Changing a nanobody against Ulvibacterium gamma-glutamylcyclotransferase

Target sequence: MEYLFTYGTLQENEIQLNLFKRKLKGDKDILKGYLLSKNRVYGRYPTVSKTDDTLDSVIGMAYELTPLELKKADAYEGEGYERHRVVLASGKTAWAFMERLD

Starting nanobody (VHH): EVQLQASGGGFVQPGGSLRLSCAASGSTSGINQMGWFRQAPGKEREFVSAISTGSDDFSYYADSVKGRFTISRDNSKNTVYLQMNSLRAEDTATYYCAPYVPQLFVSEYDYWGQGTQVTVSS

Backbone model:
């Protein structure tokens, strides 16, 4: 099983049912050391960006999912995003989608 | 800047069909998904369907339209379509197209183009 931390529409029940044919098991969690940006500037996507300040944080949901379901999340998030490995405040190691740069 | 033009709305009886078009002009760089949304009078704007416009072959639908609506694309024309079949009165709304951004909730979109009116009435 993998963990996925999300701050976007993957939290919505309808999206999960569409993609995974089930509701994912999830808990509220925190990504420390990051800030959420939702500004749209010429093809930029909302993302989380690492800072050097441990007081910065992003609140979201950590969902438990299979490797196959994680690939479905990749397709949903599309070419504008890519996954990065992070450690959440709960101690879980998870994936988080961040804006693909390049 | 990209410009998105939704069109193809009209008046139709229950059970009828309509095909909406969303033509993109200007810069489409960085747009990897396109979405259809709708807003009925007195209701909040809601998601209808989305499709990948890049190299991926991915699409998805709100439960309320699944099985009745089909989203498609023609990348050579920078155009996305919504085929709406078996229309019902509750499908009456202004329909909008916009870039679909998986990390933005519908209430967080800060720009909407012109919509196209769909009216389903007996």
């Amino acid at each position: 099983m993998e963990y996925l931390f999300t701050y976007g529409t993957l939290q919505e029940n309808e999206i999960q049912l569409n993609l995974f044919k089930r509701k994912l098991k999830g808990d509220k969690d925190i990504l420390k050391g990051y800030l959420l940006s939702k500004n749209r500037v010429y093809g930029r996507y909302p993302t989380v960006s690492k800072t050097d300040d441990t007081l910065d944080s992003v609140i979201g949901m950590a969902y438990e999912l299979t490797p196959l379901e994680l690939k479905k999340a990749d397709a949903y998030e599309g070419e504008g995003y890519e996954r990065h490995r992070v450690v959440l405040a709960s101690g879980k190691t998870a994936w988080a989608f961040m804006e693909r740069l390049d | 800047e990209v410009q998105l033009q939704a069109s193809g709305g009209g008046f139709v009886q229950p059970g009828g069909s309509l095909r909406l078009s969303c033509a993109a002009s200007g810069s489409t760089s960085g747009i990897n998904q396109m979405g259809w949304f709708r807003q009925a009078p007195g209701k909040e704007r809601e998601f209808v369907s989305a499709i990948s416009t890049g190299s991926d072959d991915f699409s998805y639908y709100a439960d309320s339209v699944k099985g009745r609506f089909t989203i498609s694309r023609d990348n050579s024309k920078n155009t996305v379509y919504l085929q709406m079949n078996s229309l019902r009165a509750e499908d009456t709304a202004t329909y909008y197209c916009a870039p679909y951004v998986p990390q933005l909730f519908v209430s967080e979109y800060d720009y909407w183009g012109q919509g196209t009116q769909v009216t389903v009435s007996s």

The site on the target, a gamma-glutamylcyclotransferase from Ulvibacterium, consisted mainly of loops and helices from three stretches: Thr6 to Lys21, Lys38 to Pro46, and Ala75 to Tyr81. It offered tyrosine rings to pack against, backbone groups for hydrogen bonds, and both acidic and basic side chains. Residues are numbered sequentially along each chain, without an antibody numbering scheme. All structures and binding effects described here were computed, not measured.

Variant 1. The changes were p.Asn32His in CDR1, and p.Pro102Asn and p.Leu104Asp in CDR3. Asn32 had hydrogen-bonded to target Tyr45, and Leu104 had rested on target Arg40 and Pro46. Pro102 had lain against target Tyr76 and Glu77, its backbone hydrogen-bonded to Thr9. Together, the changes yielded a far looser predicted binder. No reliable binding pose emerged, so contacts could not show which change was responsible.

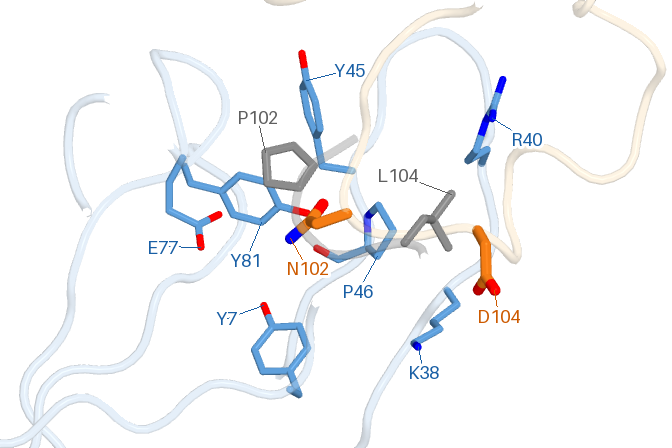
Changes p.Pro102Asn and p.Leu104Asp are overlaid on the earlier pose near target Arg40, Pro46 and Glu77, with old side chains gray, new ones orange and target residues blue. Only one of the repeated predictions is pictured each time, with dashes for its possible hydrogen bonds; the text goes by what most predictions agree on, which may be fewer bonds.

Variant 2. In CDR2, p.Gly54Val replaced a glycine that had only grazed target Glu79. The modelled interface was plausibly as stable as before, and the starting design was kept. Valine packed against Glu79, while binder Ser55 lost its hydrogen bonds to that residue and binder Asp56 no longer held a like charge near it. These gains and losses may have cancelled.

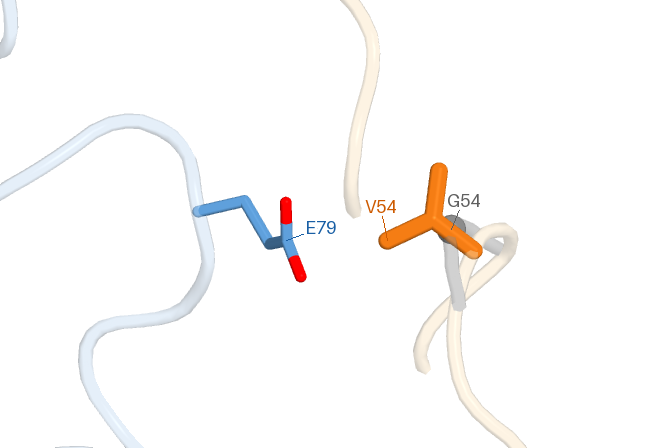
Change p.Gly54Val is shown beside target Glu79.

Variant 3. This combined p.Asp56Ala and p.Phe58Leu in CDR2 with p.Pro99Ile in CDR3. Asp56 had sat against target Glu79, Phe58 had covered target Leu19, Ala75 and Tyr76, and Pro99 had made no lasting contact. Predicted binding went down sharply, and the nanobody could not be placed with confidence. Losing the aromatic ring or the proline's stiffness may have outweighed any relief of charge repulsion.

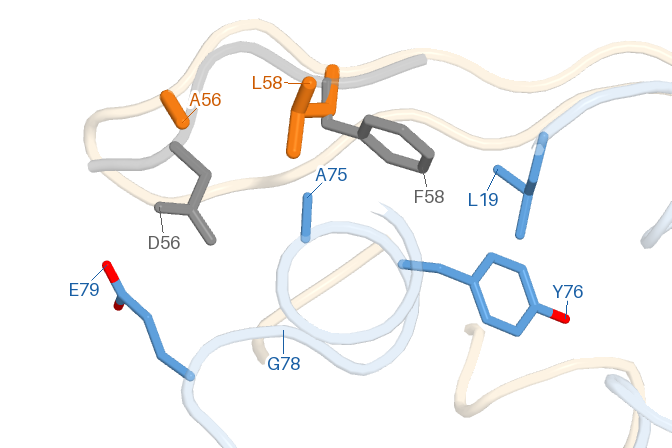
Changes p.Phe58Leu and p.Asp56Ala are overlaid on the earlier pose near target Leu19, Tyr76 and Glu79.

Variant 4. In CDR3, p.Phe105Pro removed a ring that had lain across target Gly8, Thr9 and Glu12. Predicted binding worsened greatly, leaving no dependable pose. Proline offers less surface and constrains the backbone, so it probably could not reproduce that packing.

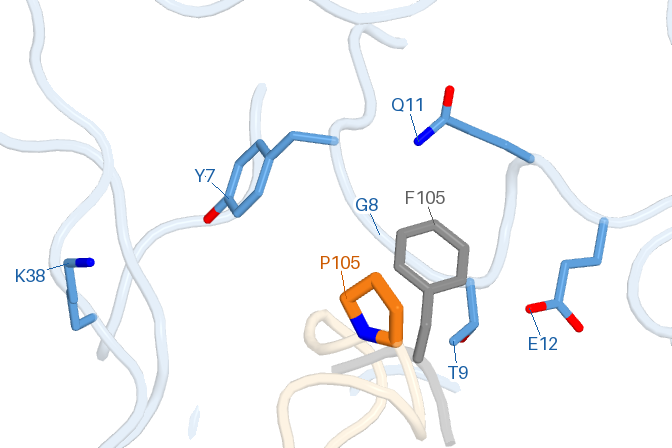
Change p.Phe105Pro is shown with target Gly8, Thr9 and Glu12.

Variant 5. The changes p.Tyr100Asn, p.Val101Gln and p.Pro102Val rewrote consecutive CDR3 residues. Tyr100 had packed against and hydrogen-bonded to target Tyr76, Val101 had touched target Pro46, and Pro102 had engaged target Thr9, Tyr76 and Glu77. The computed verdict was strongly detrimental. The pose was uncertain, and lost packing could not be separated from altered loop shape as a cause.

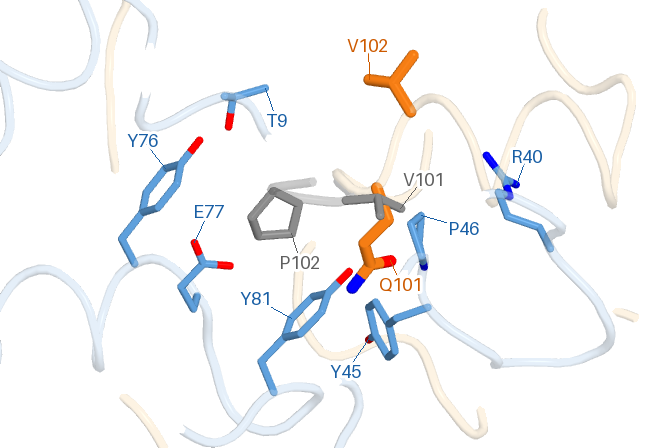
Changes p.Pro102Val and p.Val101Gln are overlaid on the earlier pose near target Thr9, Pro46 and Tyr76.

Variant 6. Here p.Ser55Leu in CDR2 joined p.Pro102Gln and p.Leu104Phe. On the target, Ser55 had hydrogen-bonded to Glu79 and Pro102 to Thr9, while Leu104 had touched Arg40 and Pro46. The set yielded a much looser predicted binder, with no trustworthy pose. Replacing Pro102 was a shared suspect with variants 1 and 5, although none of them isolated it.

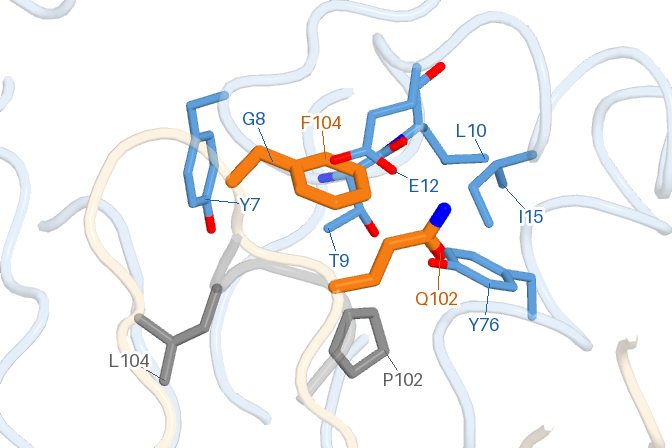
Changes p.Pro102Gln and p.Leu104Phe are overlaid on the earlier pose near target Tyr7, Thr9 and Tyr76.

Variant 7. The changes were p.Ser55Trp, p.Val101Ile and p.Leu104Val. Ser55 had bonded to target Glu79, and both aliphatic residues had met target Pro46. The predicted interface was about as stable as that of the best design so far, and the changes were not kept. Trp55 retained the backbone bond to Glu79, Ile101 also reached target Tyr45 and Tyr81, and Val104 kept leucine's partners. Conserving hydrophobic side chains at 101 and 104 probably preserved the fit.

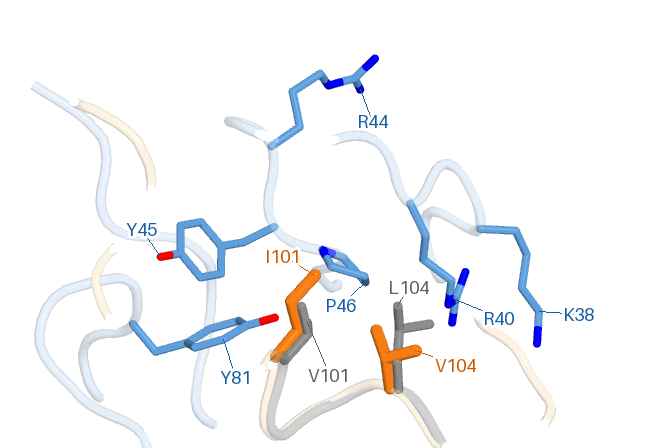
Changes p.Val101Ile and p.Leu104Val are shown with target Arg40, Tyr45, Pro46 and Tyr81.

Variant 8. In CDR3, p.Gln103His replaced a glutamine nestled among target Tyr7, Pro46 and Tyr81 and hydrogen-bonded to Glu77 and the Gly8 backbone. Predicted binding went down. Histidine kept the packing and the Glu77 bond but lost the Gly8 bond, and binder Ser55 lost its bonds to target Glu79. A rigid ring may have served this pocket's hydrogen-bonding groups less well than an amide.

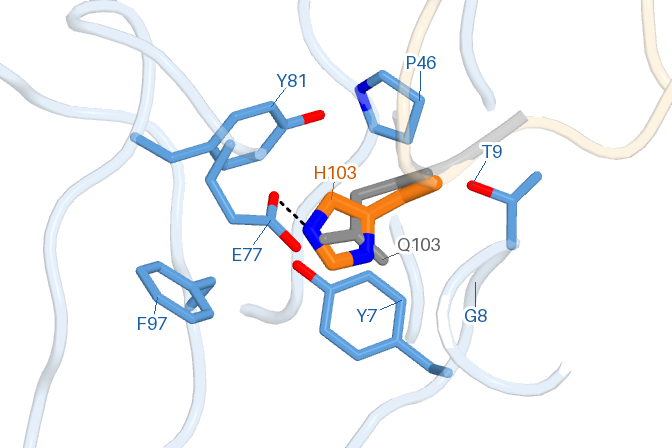
Change p.Gln103His is shown with target Tyr7, Gly8, Glu77 and Tyr81.

Variant 9. The CDR1 changes p.Ser29Asp and p.Asn32Tyr accompanied p.Phe105Tyr. Ser29 had lacked a steady partner, Asn32 had met target Tyr45 and Glu79, and Phe105 had covered target Gly8, Thr9 and Glu12. Predicted binding held, so the starting design stayed. Asp29 brushed target Gly43, and Tyr32 reached target Gly80 but lost the side-chain bond to Tyr45. Tyr105 kept its packing and added hydrogen bonds to target Gln11 and the Gly8 backbone. Keeping a ring there may explain the tolerance, but the set brought no net gain.

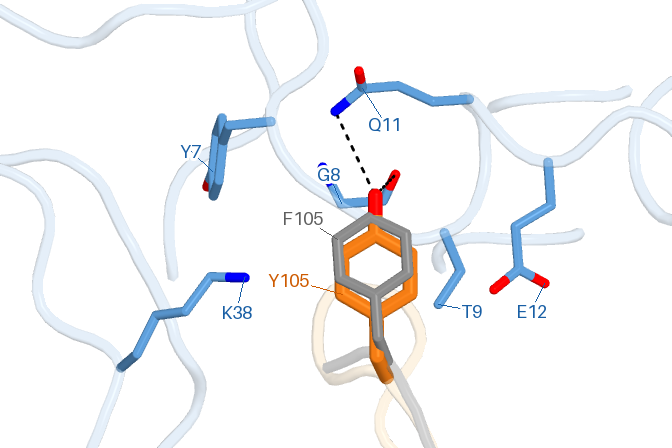
Change p.Phe105Tyr is shown with target Gly8, Thr9, Gln11 and Glu12.

Variant 10. On its own, p.Pro102Phe replaced the proline set among target Thr9, Tyr76 and Glu77. The computed verdict was severely detrimental, with no convincing pose. Proline's compact ring had probably both fitted the space and held the backbone ready to bond with Thr9.

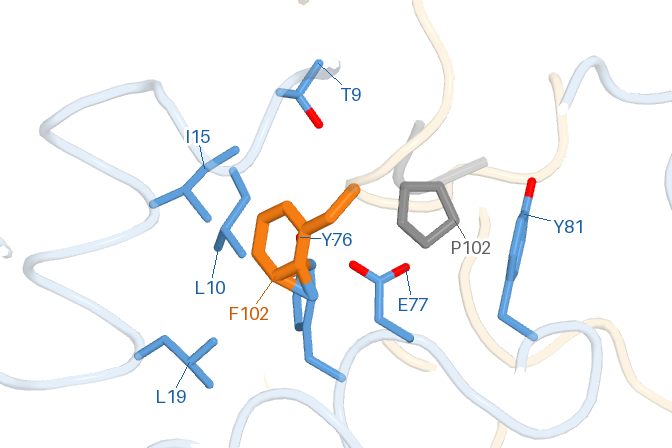
Change p.Pro102Phe is shown with target Thr9, Tyr76 and Glu77.

Variant 11. This combined p.Thr53Leu in CDR2 with p.Phe105Gly and p.Ser107Glu in CDR3. Only Phe105 had made steady contact, with target Gly8, Thr9 and Glu12. The changes yielded a far looser predicted binder whose placement was unresolved. Loss of the ring was a plausible cause, given variant 4, though the other changes could have contributed.

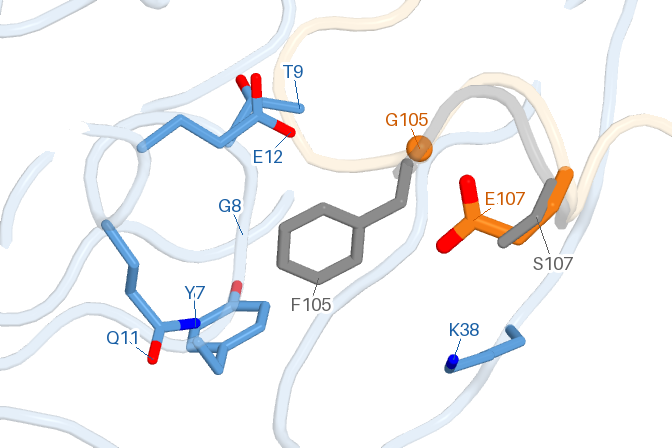
Changes p.Phe105Gly and p.Ser107Glu are shown with target Gly8, Thr9, Glu12 and Lys38.

Variant 12. The single change p.Pro102Tyr put a phenol where proline had contacted target Thr9, Tyr76 and Glu77. The interface was predicted to be far less stable, and no reliable pose was found. Every replacement at 102, smaller or larger, polar or not, had accompanied a large loss, suggesting a need for proline's geometry.

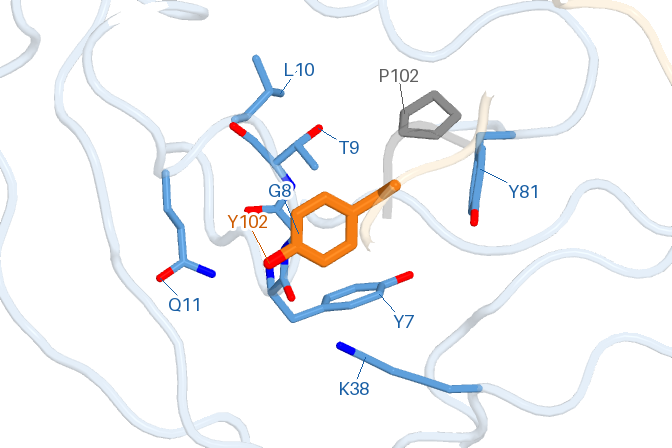
Change p.Pro102Tyr is overlaid on the earlier pose near target Tyr7, Thr9 and Tyr81.

Variant 13. The CDR1 change p.Gly30Trp was paired with p.Gln103Asn. Gly30 had offered only a backbone hydrogen bond to target Tyr45, while Gln103 had bonded to target Gly8 and Glu77. Predicted binding went up, and both changes were carried forward. Trp30 kept the backbone bond and packed against target Gly43 and Tyr45. Asn103 lost the Gly8 bond but bonded to target Thr9, Glu77 and Tyr81. Either the added aromatic surface or the rearranged hydrogen bonds could have helped.

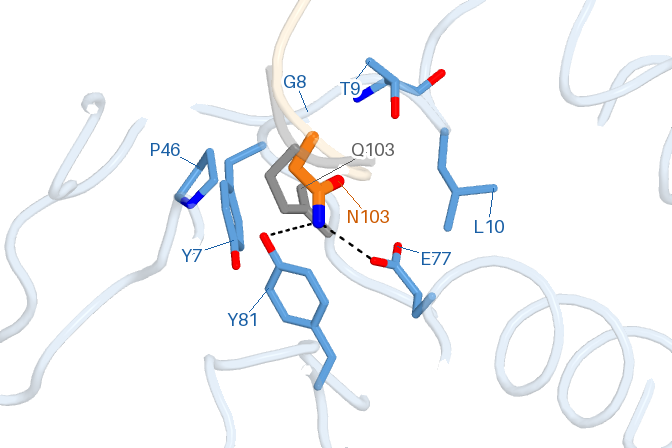
Change p.Gln103Asn is shown with target Thr9, Glu77 and Tyr81.

Variant 14. The changes were p.Asn32Ser, p.Thr53Leu and the reversion p.Asn103Gln. Asn32 had bonded to target Tyr45 and touched Glu79, Thr53 had lacked steady contact, and Asn103 had bonded to target Thr9, Glu77 and Tyr81. Predicted binding improved, making this the best design so far. Ser32 kept asparagine's contacts, Leu53 found no steady partner, and Gln103 regained the Gly8 bond while giving up those to Thr9 and Tyr81. Binder Gln33 gained a bond to the target Glu77 backbone, and binder Leu104 reached target Lys38. The loops may have settled more closely, but no single change could be credited.

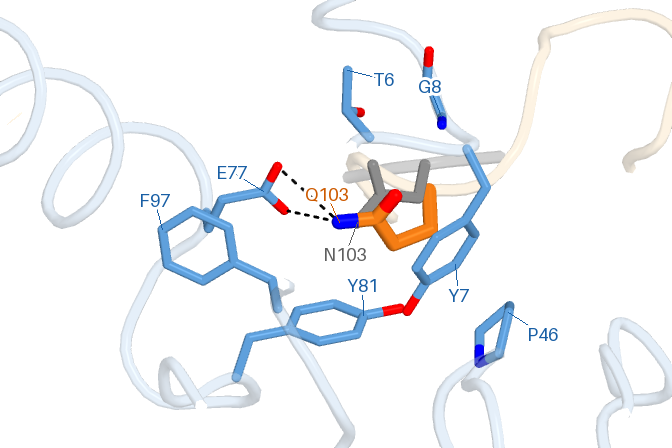
Change p.Asn103Gln is shown with target Tyr7, Gly8, Glu77 and Tyr81.

Variant 15. The change p.Val101Phe enlarged a side chain that by then touched target Tyr45 and Pro46. The computed verdict was beneficial, and the change was kept. Phenylalanine had the same partners, while binder Gln103 added packing against target Gly8. The broader ring probably covered the tyrosine and proline surfaces more fully.

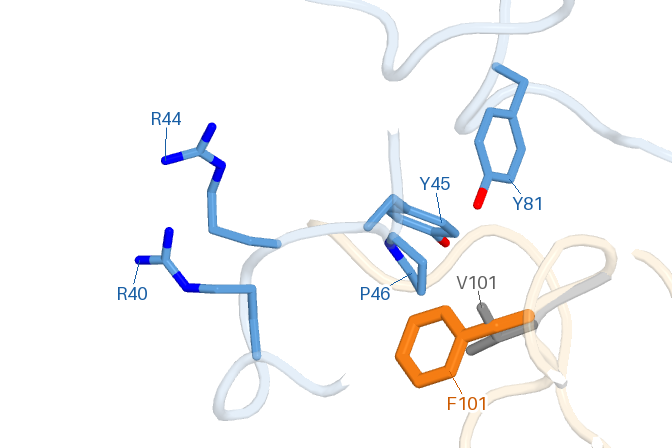
Change p.Val101Phe is shown with target Tyr45 and Pro46.

Variant 16. This paired p.Tyr100Trp with p.Leu104Asp. Tyr100 had packed against and hydrogen-bonded to target Tyr76, and Leu104 had rested on target Lys38 and Pro46. Predicted binding worsened greatly, and neither change was kept. Trp100 still touched Tyr76 but lost the hydrogen bond, while Asp104 formed a salt bridge with Lys38 and stayed against Pro46. The lost bond, the cost of stripping water from a carboxylate, or both may have outweighed that salt bridge.

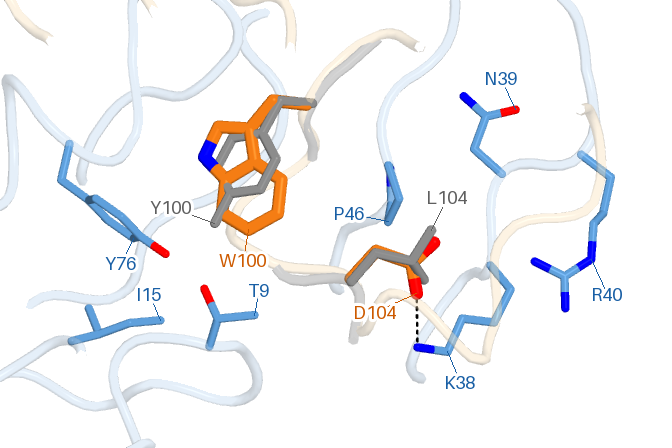
Changes p.Leu104Asp and p.Tyr100Trp are shown with target Lys38, Pro46 and Tyr76.

The best design overall was variant 15, which carried p.Gly30Trp, p.Asn32Ser, p.Thr53Leu and p.Val101Phe. It was predicted to bind far better than the starting nanobody, and its interface was modelled with confidence.

Final sequence: EVQLQASGGGFVQPGGSLRLSCAASGSTSWISQMGWFRQAPGKEREFVSAISLGSDDFSYYADSVKGRFTISRDNSKNTVYLQMNSLRAEDTATYYCAPYFPQLFVSEYDYWGQGTQVTVSS

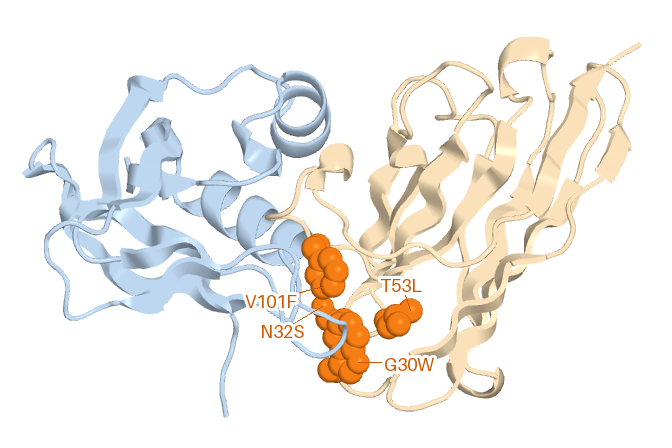
The whole final complex is shown with the target pale blue, the binder pale orange and side chains that differ from the start as orange spheres.

Against this target, the predictions favored a binder anchored by CDR3. They supported proline at 102, its backbone bonded to target Thr9, and an aromatic ring at 105 over target Gly8, Thr9 and Glu12. Position 103 suited an amide, glutamine or asparagine, that could reach target Glu77. Phenylalanine at 101, against target Tyr45 and Pro46, was the only gain traced to a single change. Tyrosine at 100 and an aliphatic residue at 104 looked safest, although those positions were changed only in combinations.

Around that core, the favored design placed Trp30 against target Tyr42, Gly43 and Tyr45, used a small polar residue at 32 to bond with Tyr45, and kept Phe58 on target Leu19, Ala75 and Tyr76. Binder positions 54 and 55 accepted larger residues without evident benefit. The predictions argued against replacing Pro102, removing the aromatic ring at 105, putting histidine at 103, or pairing Trp100 with Asp104. They favored adding packing around an intact CDR3 core, and a new hydrogen bond or salt bridge was no guarantee of tighter predicted binding.